# A minibinder on the surface of an LprI-like domain

The surface this binder covers is made of two neighbouring patches. One is a loop running between helices, with exposed hydrophobic side chains, backbone groups and a glutamate. The other is the start of a helix, where a serine and a valine follow an aspartate. Both belong to the target, a lysozyme inhibitor LprI-like N-terminal domain-containing protein from Pseudomonas.

Target sequence: MIARFIVVMLFGFGVCYADSVYPDLCLSGGMDSQDVYECSKYKVEGAGKVLNDIYKDLNNRISIEYKADPKLGEELREYIKKSQRAWINLRDANCAIESFVISPETQAFETIRNNCVARESIERARYLKSLRF

Starting binder, 64 residues: KYSEEEKRLVNRAFSLAVAFKKIAKEKGITDPEEIKREGEKYLREEMGNPSARAFLLFEFFVNH

Co-folded model of the target and the binder:
């Protein structure tokens, strides 16, 4: 009986495995338009997490590197924050241009915009990761 | 800003472009001029008499 319940506990692992299928959906060569749309939402979420992690790491690196002069480090973080806010506005405007021909409130529109946002976010993350002080 | 008919056309053209890109990949079609020619042939076969708007949307989705 205990061994059966251990196998049932591995059934919970199967549910977690099902939740991980979304990355595999994006890697499928046989995606239809619904799959492409669902994948675009996943790409935005994944790219957003990558960018947020890089941004957090950047702020932590600044705190460590400027430990001896915390006021100077805070000034640098304020420039980084200003840069990030400006970048968000630029990204949104550029993605509006890219999706301009597509009717809003369609899956096709959201797909084009989501892919644009994801691509721009990965490029931004590379820039922030490259920063040295 | 767009009618329900336009939204249906957008979704239809998107679906057809995704299907066409899969076919083109399977056949190894990579030349941009061949993609355009074969894509237009595909769209006519699927829609019969596509509007100019349908071709514009389809070509946009094939290239994005």
């Amino acid at each position: 009986m205990i061994a059966r319940f251990i196998v049932v506990m591995l059934f919970g692992f199967g549910v977690c495995y099902a939740d991980s299928v979304y990355p595999d959906l994006c890697l499928s060569g046989g995606m239809d338009s619904q799959d492409v749309y669902e994948c675009s939402k996943y790409k935005v979420e994944g790219a957003g997490k990558v960018l947020n992690d890089i941004y957090k790491d950047l702020n932590n690196r600044i705190s460590i590197e400027y430990k001896a002069d915390p006021k100077l480090g805070e000034e640098l973080r304020e420039y980084i924050k200003k840069s990030q806010r400006a970048w968000i506005n630029l990204r949104d405007a550029n993605c509006a241009i890219e999706s301009f021909v597509i009717s809003p409130e369609t899956q096709a529109f959201e797909t084009i915009r989501n892919n644009c946002v994801a691509r721009e976010s990965i490029e931004r993350a590379r820039y922030l990761k490259s920063l040295r002080f | 800003k767009y009618s329900e008919e336009e939204k249906r056309l957008v979704n239809r053209a998107f679906s057809l472009a995704v299907a066409f890109k899969k076919i083109a990949k399977e056949k190894g079609i990579t030349d941009p001029e061949e993609i355009k020619r074969e894509g237009e042939k595909y769209l006519r076969e699927e829609m019969g008499n596509p509007s100019a708007r349908a071709f514009l949307l389809f070509e946009f989705f094939v290239n994005h």

Binder helix 1 stretches from target Glu105 and Thr106 across to Asp32, Ser33 and Val36, while helix 3 covers target Val101, Ile102 and Ile112. All structures and outcomes here are computed predictions about the interface, not measurements. Each design adds a mutation to the incumbent, the best design so far.

## The middle of helix 1

Asn11Leu replaces a binder asparagine that only grazes target Thr106, Gln107 and Ala108. Predicted affinity roughly matches that of the starting design, which remains the incumbent. Leucine rests against Thr106, but this nonpolar contact apparently adds little.

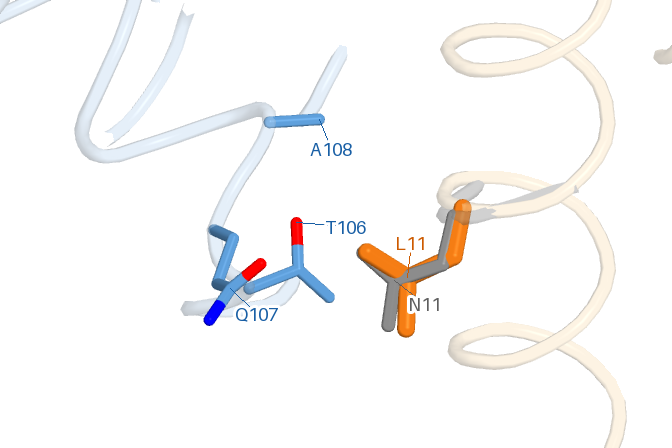
Asn11Leu beside target Thr106, Gln107 and Ala108, with the old side chain gray, the new one orange and target residues blue. Dashes in these pictures mark polar contacts in a single prediction; the text counts only contacts that most of the models share.

Val18Glu changes a binder valine that sits against target Asp32, Ser33 and Val36. By the model's reckoning, the variant is a weaker binder than the incumbent, and valine stays. The variant cannot be placed reliably on the target, so its contacts are unknown. A negative charge near Asp32 is a plausible liability.

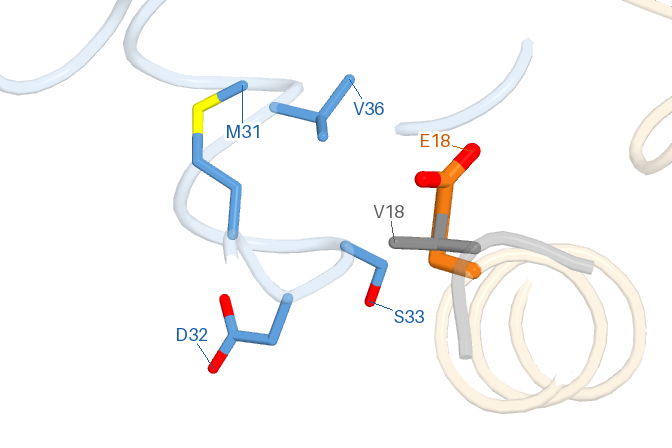
Val18Glu with target Met31, Asp32, Ser33 and Val36.

The binder is next altered by Asn11Asp, at the asparagine that skims target Thr106, Gln107 and Ala108. Its predicted grip tightens, and this design becomes the incumbent. Aspartate packs against Thr106 and forms hydrogen bonds to the backbone of Gln107 and Ala108. These residues begin a target helix, where backbone NH groups lack their usual helical partners. A carboxylate probably caps them better than the neutral amide does, and leucine cannot cap them at all.

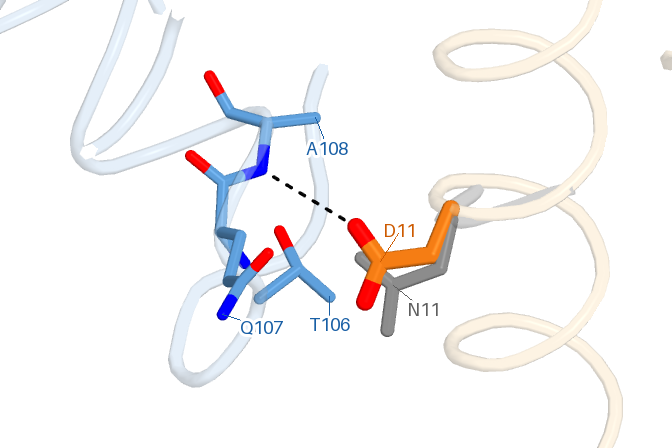
Asn11Asp with target Thr106, Gln107 and Ala108.

Val18Leu lengthens the binder side chain lying on target Asp32, Ser33 and Val36. It leaves the modelled hold far looser than the incumbent's and is dropped. No trustworthy bound structure emerges. Since leucine and glutamate both lose, the site may need valine's compact, beta-branched shape, with hydrophobicity alone being insufficient.

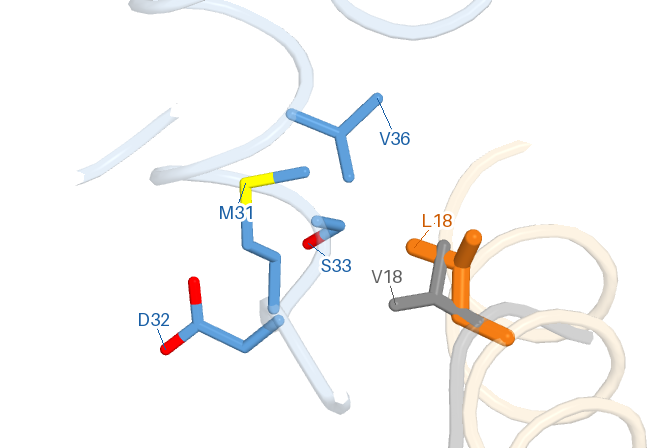
Val18Leu with target Met31, Asp32, Ser33 and Val36.

## The target's Val101 loop and its flanking helices

On binder helix 3, Arg53Leu replaces an arginine that hydrogen-bonds to the backbone of target Val101. If this mutation is made, binding is expected to be poorer than the incumbent's, so arginine is kept. The variant's placement is uncertain, but a leucine side chain cannot donate that hydrogen bond, which may explain the loss.

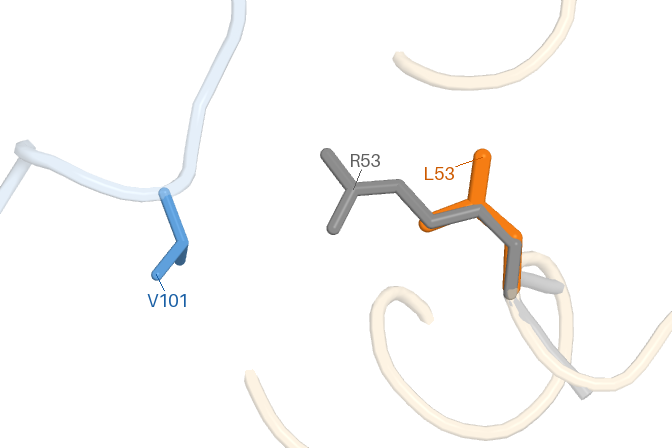
Arg53Leu with target Val101.

Val10Ala trims a residue of binder helix 1 that leans on target Thr106. Computed affinity is higher than the incumbent's, and the mutation is carried forward alongside Asp11. Alanine makes only glancing contact with target Ile102, Thr106 and Ala108, so added packing does not explain the gain. Perhaps the smaller side chain lets the helix settle more comfortably against the loop.

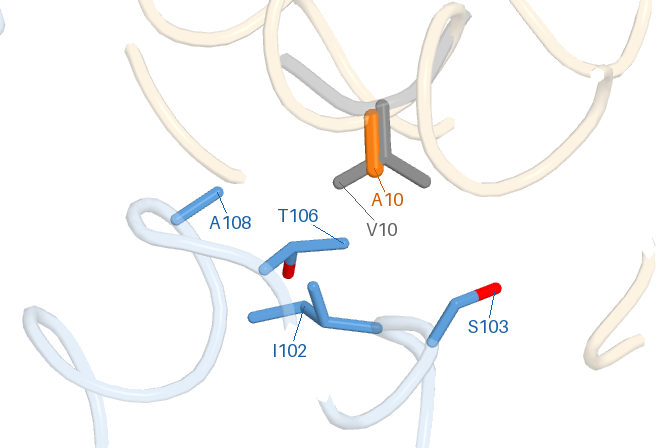
Val10Ala with target Ile102, Ser103, Thr106 and Ala108.

Phe60Glu puts a charge in place of the binder ring that covers target Val101, Ile102 and Ile112. Predicted affinity falls sharply relative to the incumbent, and the ring stays. Of those partners, glutamate keeps only Val101. Elsewhere, binder Leu57 reaches target Ile102, and binder Glu6 and His64 gain hydrogen bonds to target Ser103 and Glu98, respectively. These additions apparently cannot repay the lost fit against a hydrophobic patch.

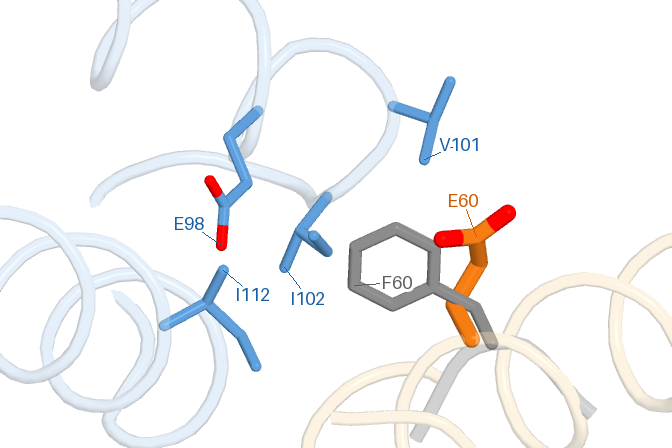
Phe60Glu with target Glu98, Val101, Ile102 and Ile112.

Phe14Gln changes the binder ring that bridges the two patches, touching target Ser33 and Val36 on one side and Ala108 and Thr111 on the other. The model rates this variant a much weaker binder than the incumbent, and it is set aside. It has no dependable bound arrangement. A flexible, polar glutamine probably cannot replace the ring's broad nonpolar face.

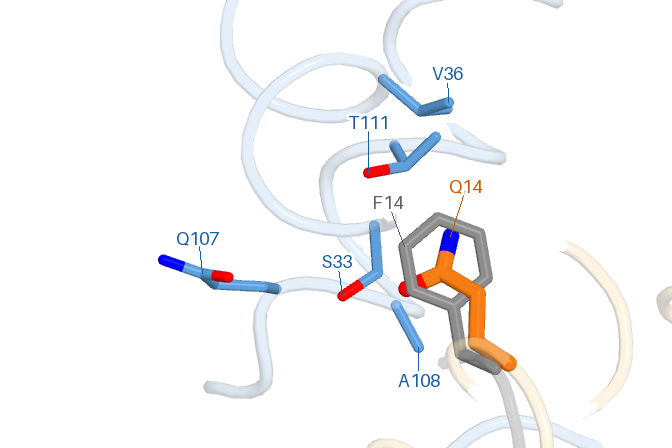
Phe14Gln with target Ser33, Val36, Gln107, Ala108 and Thr111.

Leu57Trp alters binder helix 3 where a leucine meets target Val101. The predicted grip loosens greatly, and the incumbent stands. The model does not settle on a binding position, leaving no contacts to interpret. The bulky indole may simply be too large to fit beside the loop.

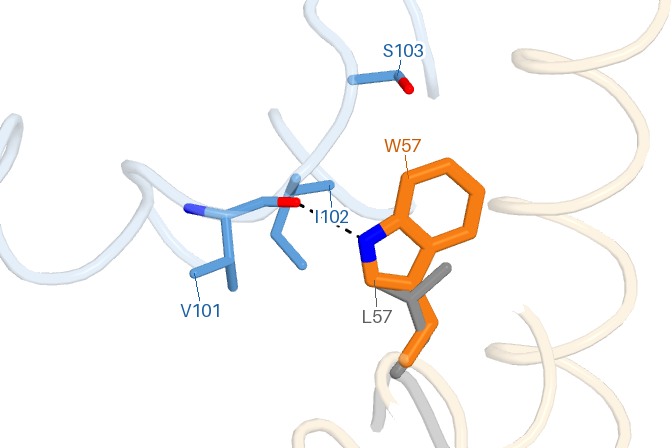
Leu57Trp with target Val101, Ile102 and Ser103.

## Around the rim of the interface

Lys7Leu removes a binder lysine that lies along target Glu105 and Thr106 and forms a salt bridge with Glu105. It leaves the computed hold much looser than the incumbent's, so lysine is retained. Where the variant sits is unclear. Leucine offers hydrocarbon for packing but no positive charge, which points to the salt bridge as the likely loss.

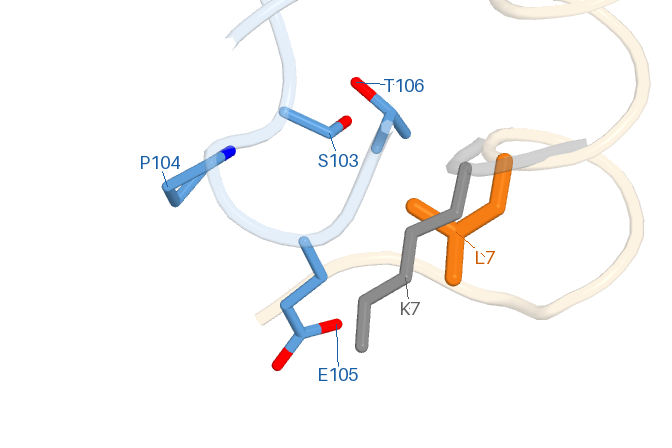
Lys7Leu with target Ser103, Pro104, Glu105 and Thr106.

Ser15Ala takes the hydroxyl off a binder serine that scarcely reaches target Ser33. With this change, binding is predicted to be better, and the design becomes the incumbent. Alanine's contact with Ser33 is just as marginal, though farther away binder Glu6 gains a hydrogen bond to target Ser103. The local contacts do not explain the result. Alanine favors helices more than serine does and may steady helix 1.

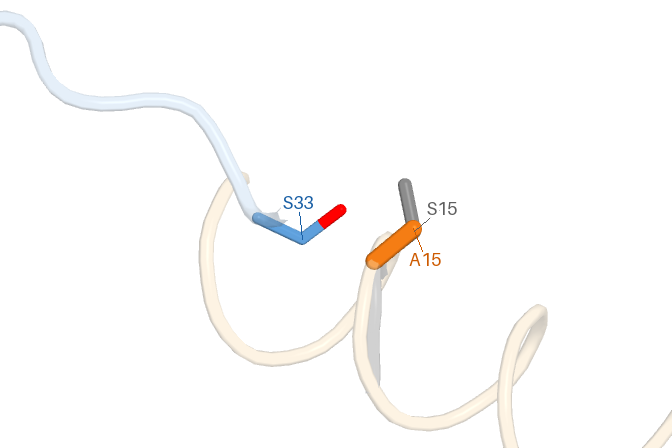
Ser15Ala with target Ser33.

Tyr2Leu changes a tyrosine in the binder's N-terminal loop that rests on target Ser103 and Pro104. Modelled affinity is lower than the incumbent's, and the mutation is discarded. Leucine keeps both partners, but binder Leu56 loses its contact with target Val101. The cost may therefore be indirect, through a shift in how helix 3 sits.

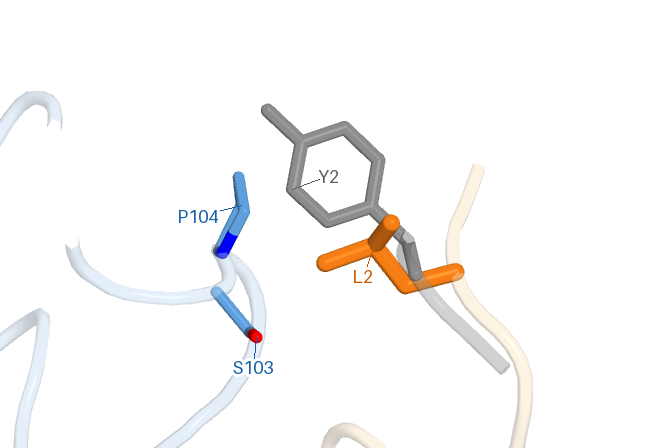
Tyr2Leu with target Ser103 and Pro104.

Leu57Ile moves the branch point of a binder side chain that, in the present incumbent, only brushes target Val101. Predicted affinity decreases, and leucine stays. Isoleucine packs against target Ile102, while binder Phe14, Phe60 and Phe61 pick up target Gln107, Glu98 and Thr111, respectively. However, Phe60 leaves target Val101 and Ile102, and binder Glu6 loses its bond to target Ser103. Drawing Phe60 away from hydrophobic partners probably outweighs the new contacts.

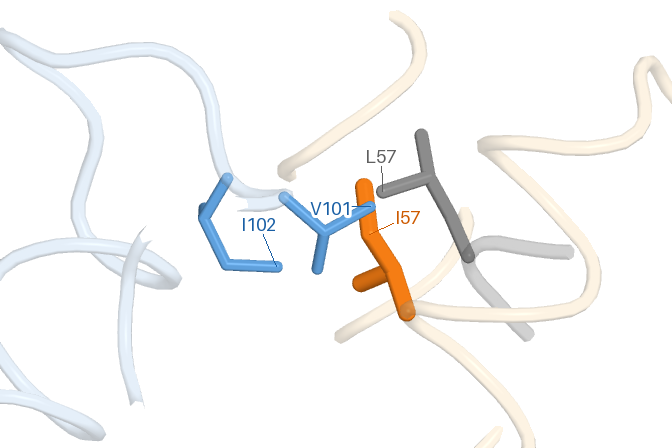
Leu57Ile with target Val101 and Ile102.

Tyr2Glu swaps the binder ring on target Ser103 and Pro104 for an acid. By the model's reckoning, the variant binds about as well as the incumbent, which keeps its place. Glutamate finds no stable partner. Binder Glu6 also loses its bond to Ser103, and binder Lys7 its packing against target Glu105. The contacts do not explain why this is tolerated when leucine is not, but the ring itself seems dispensable.

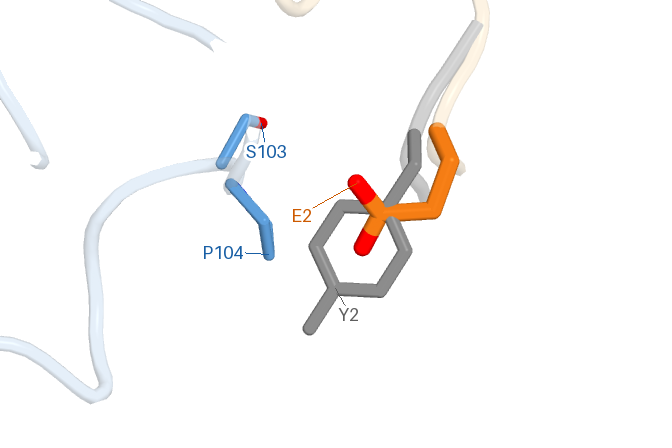
Tyr2Glu with target Ser103 and Pro104.

## From the aromatic contacts to the start of helix 1

The binder is altered by Phe60Trp, enlarging the ring on target Val101, Ile102 and Ile112. Its modelled grip is far looser than the incumbent's, and phenylalanine is kept. Tryptophan touches target Val101 and Glu98 and hydrogen-bonds to the Glu98 backbone, while binder Leu57 gains contact with Ile102. Like glutamate at this position, tryptophan gives up both isoleucines, which suggests that fitting against them matters more than adding a hydrogen bond.

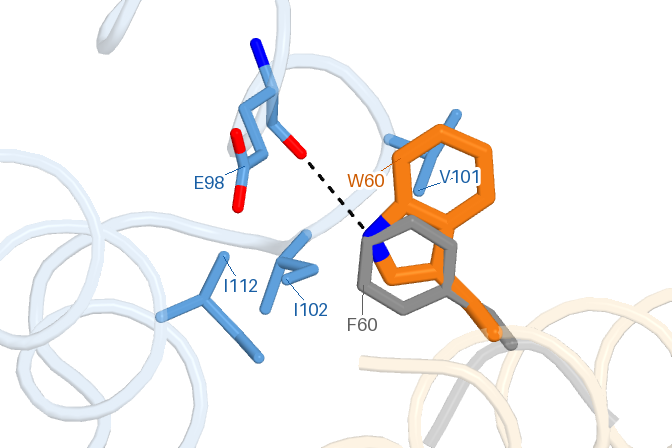
Phe60Trp with target Glu98, Val101, Ile102 and Ile112.

Phe14Asp substitutes a short acid for the binder ring spanning target Ser33, Val36, Ala108 and Thr111. It leaves the predicted hold much looser than the incumbent's and is not adopted. No reliable complex results. As with glutamine, the lost nonpolar bridge is the likely cause, and burying a charge could add to the cost.

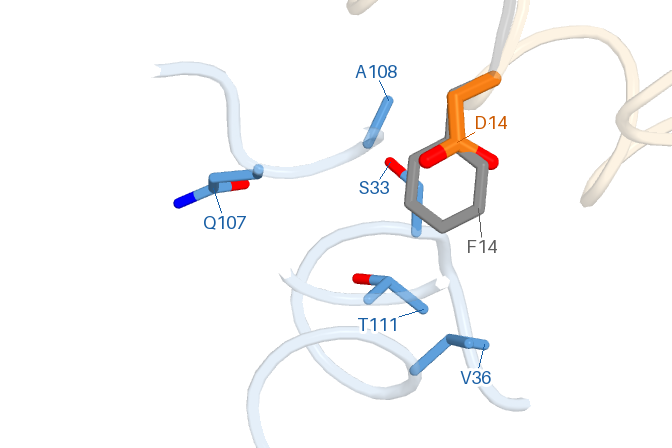
Phe14Asp, laid onto the earlier design's pose, with target Ser33, Val36, Gln107, Ala108 and Thr111.

Glu6Ser shortens a binder residue that hydrogen-bonds to target Ser103. Once it is made, binding is expected to be better, and this design takes over as incumbent. Serine bonds to Ser103 through its own backbone. Binder Lys1 gains a hydrogen bond to the backbone of target Phe100 and another from its own backbone to Ser103, while binder Tyr2 comes off Ser103. The smaller side chain may give the binder's N-terminus room to lie against the target loop.

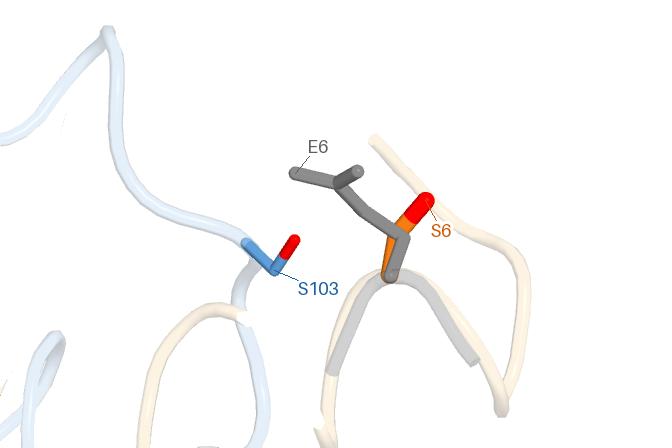
Glu6Ser with target Ser103.

## The interface as a whole

The best design overall is Glu6Ser + Val10Ala + Asn11Asp + Ser15Ala. It is predicted to bind far better than the starting design, and its interface is modelled with confidence.

Final sequence: KYSEESKRLADRAFALAVAFKKIAKEKGITDPEEIKREGEKYLREEMGNPSARAFLLFEFFVNH

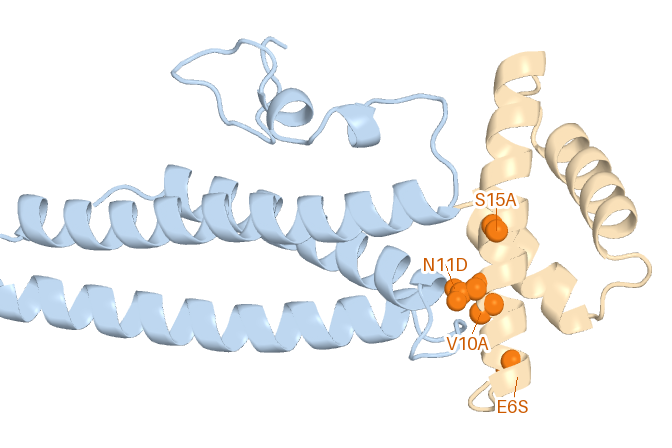
The whole final complex, with the target pale blue, the binder pale orange and side chains that differ from the start as orange spheres.

The predictions favor a closely fitted hydrophobic centre. Binder Phe14 bridges the two target patches, Phe60 covers target Val101, Ile102 and Ile112, and compact Val18 and Leu57 flank them. Binder Phe61 also lies on the isoleucines, although no mutation tests it.

Around that centre, they favor polar groups with specific partners: binder Asp11 at the backbone of target Gln107 and Ala108, binder Lys7 at target Glu105, and binder Arg53 at the backbone of target Val101. Small residues are preferred at binder positions 6, 10 and 15.

The changes to avoid, on these predictions, are polar replacements for the binder's Phe14, an acid at 18 or 60, larger side chains at 18, 57 or 60, isoleucine at 57, and leucine at 2, 7 or 53. On this surface, matching shape and pairing polar groups appear to count for more than adding hydrophobic bulk.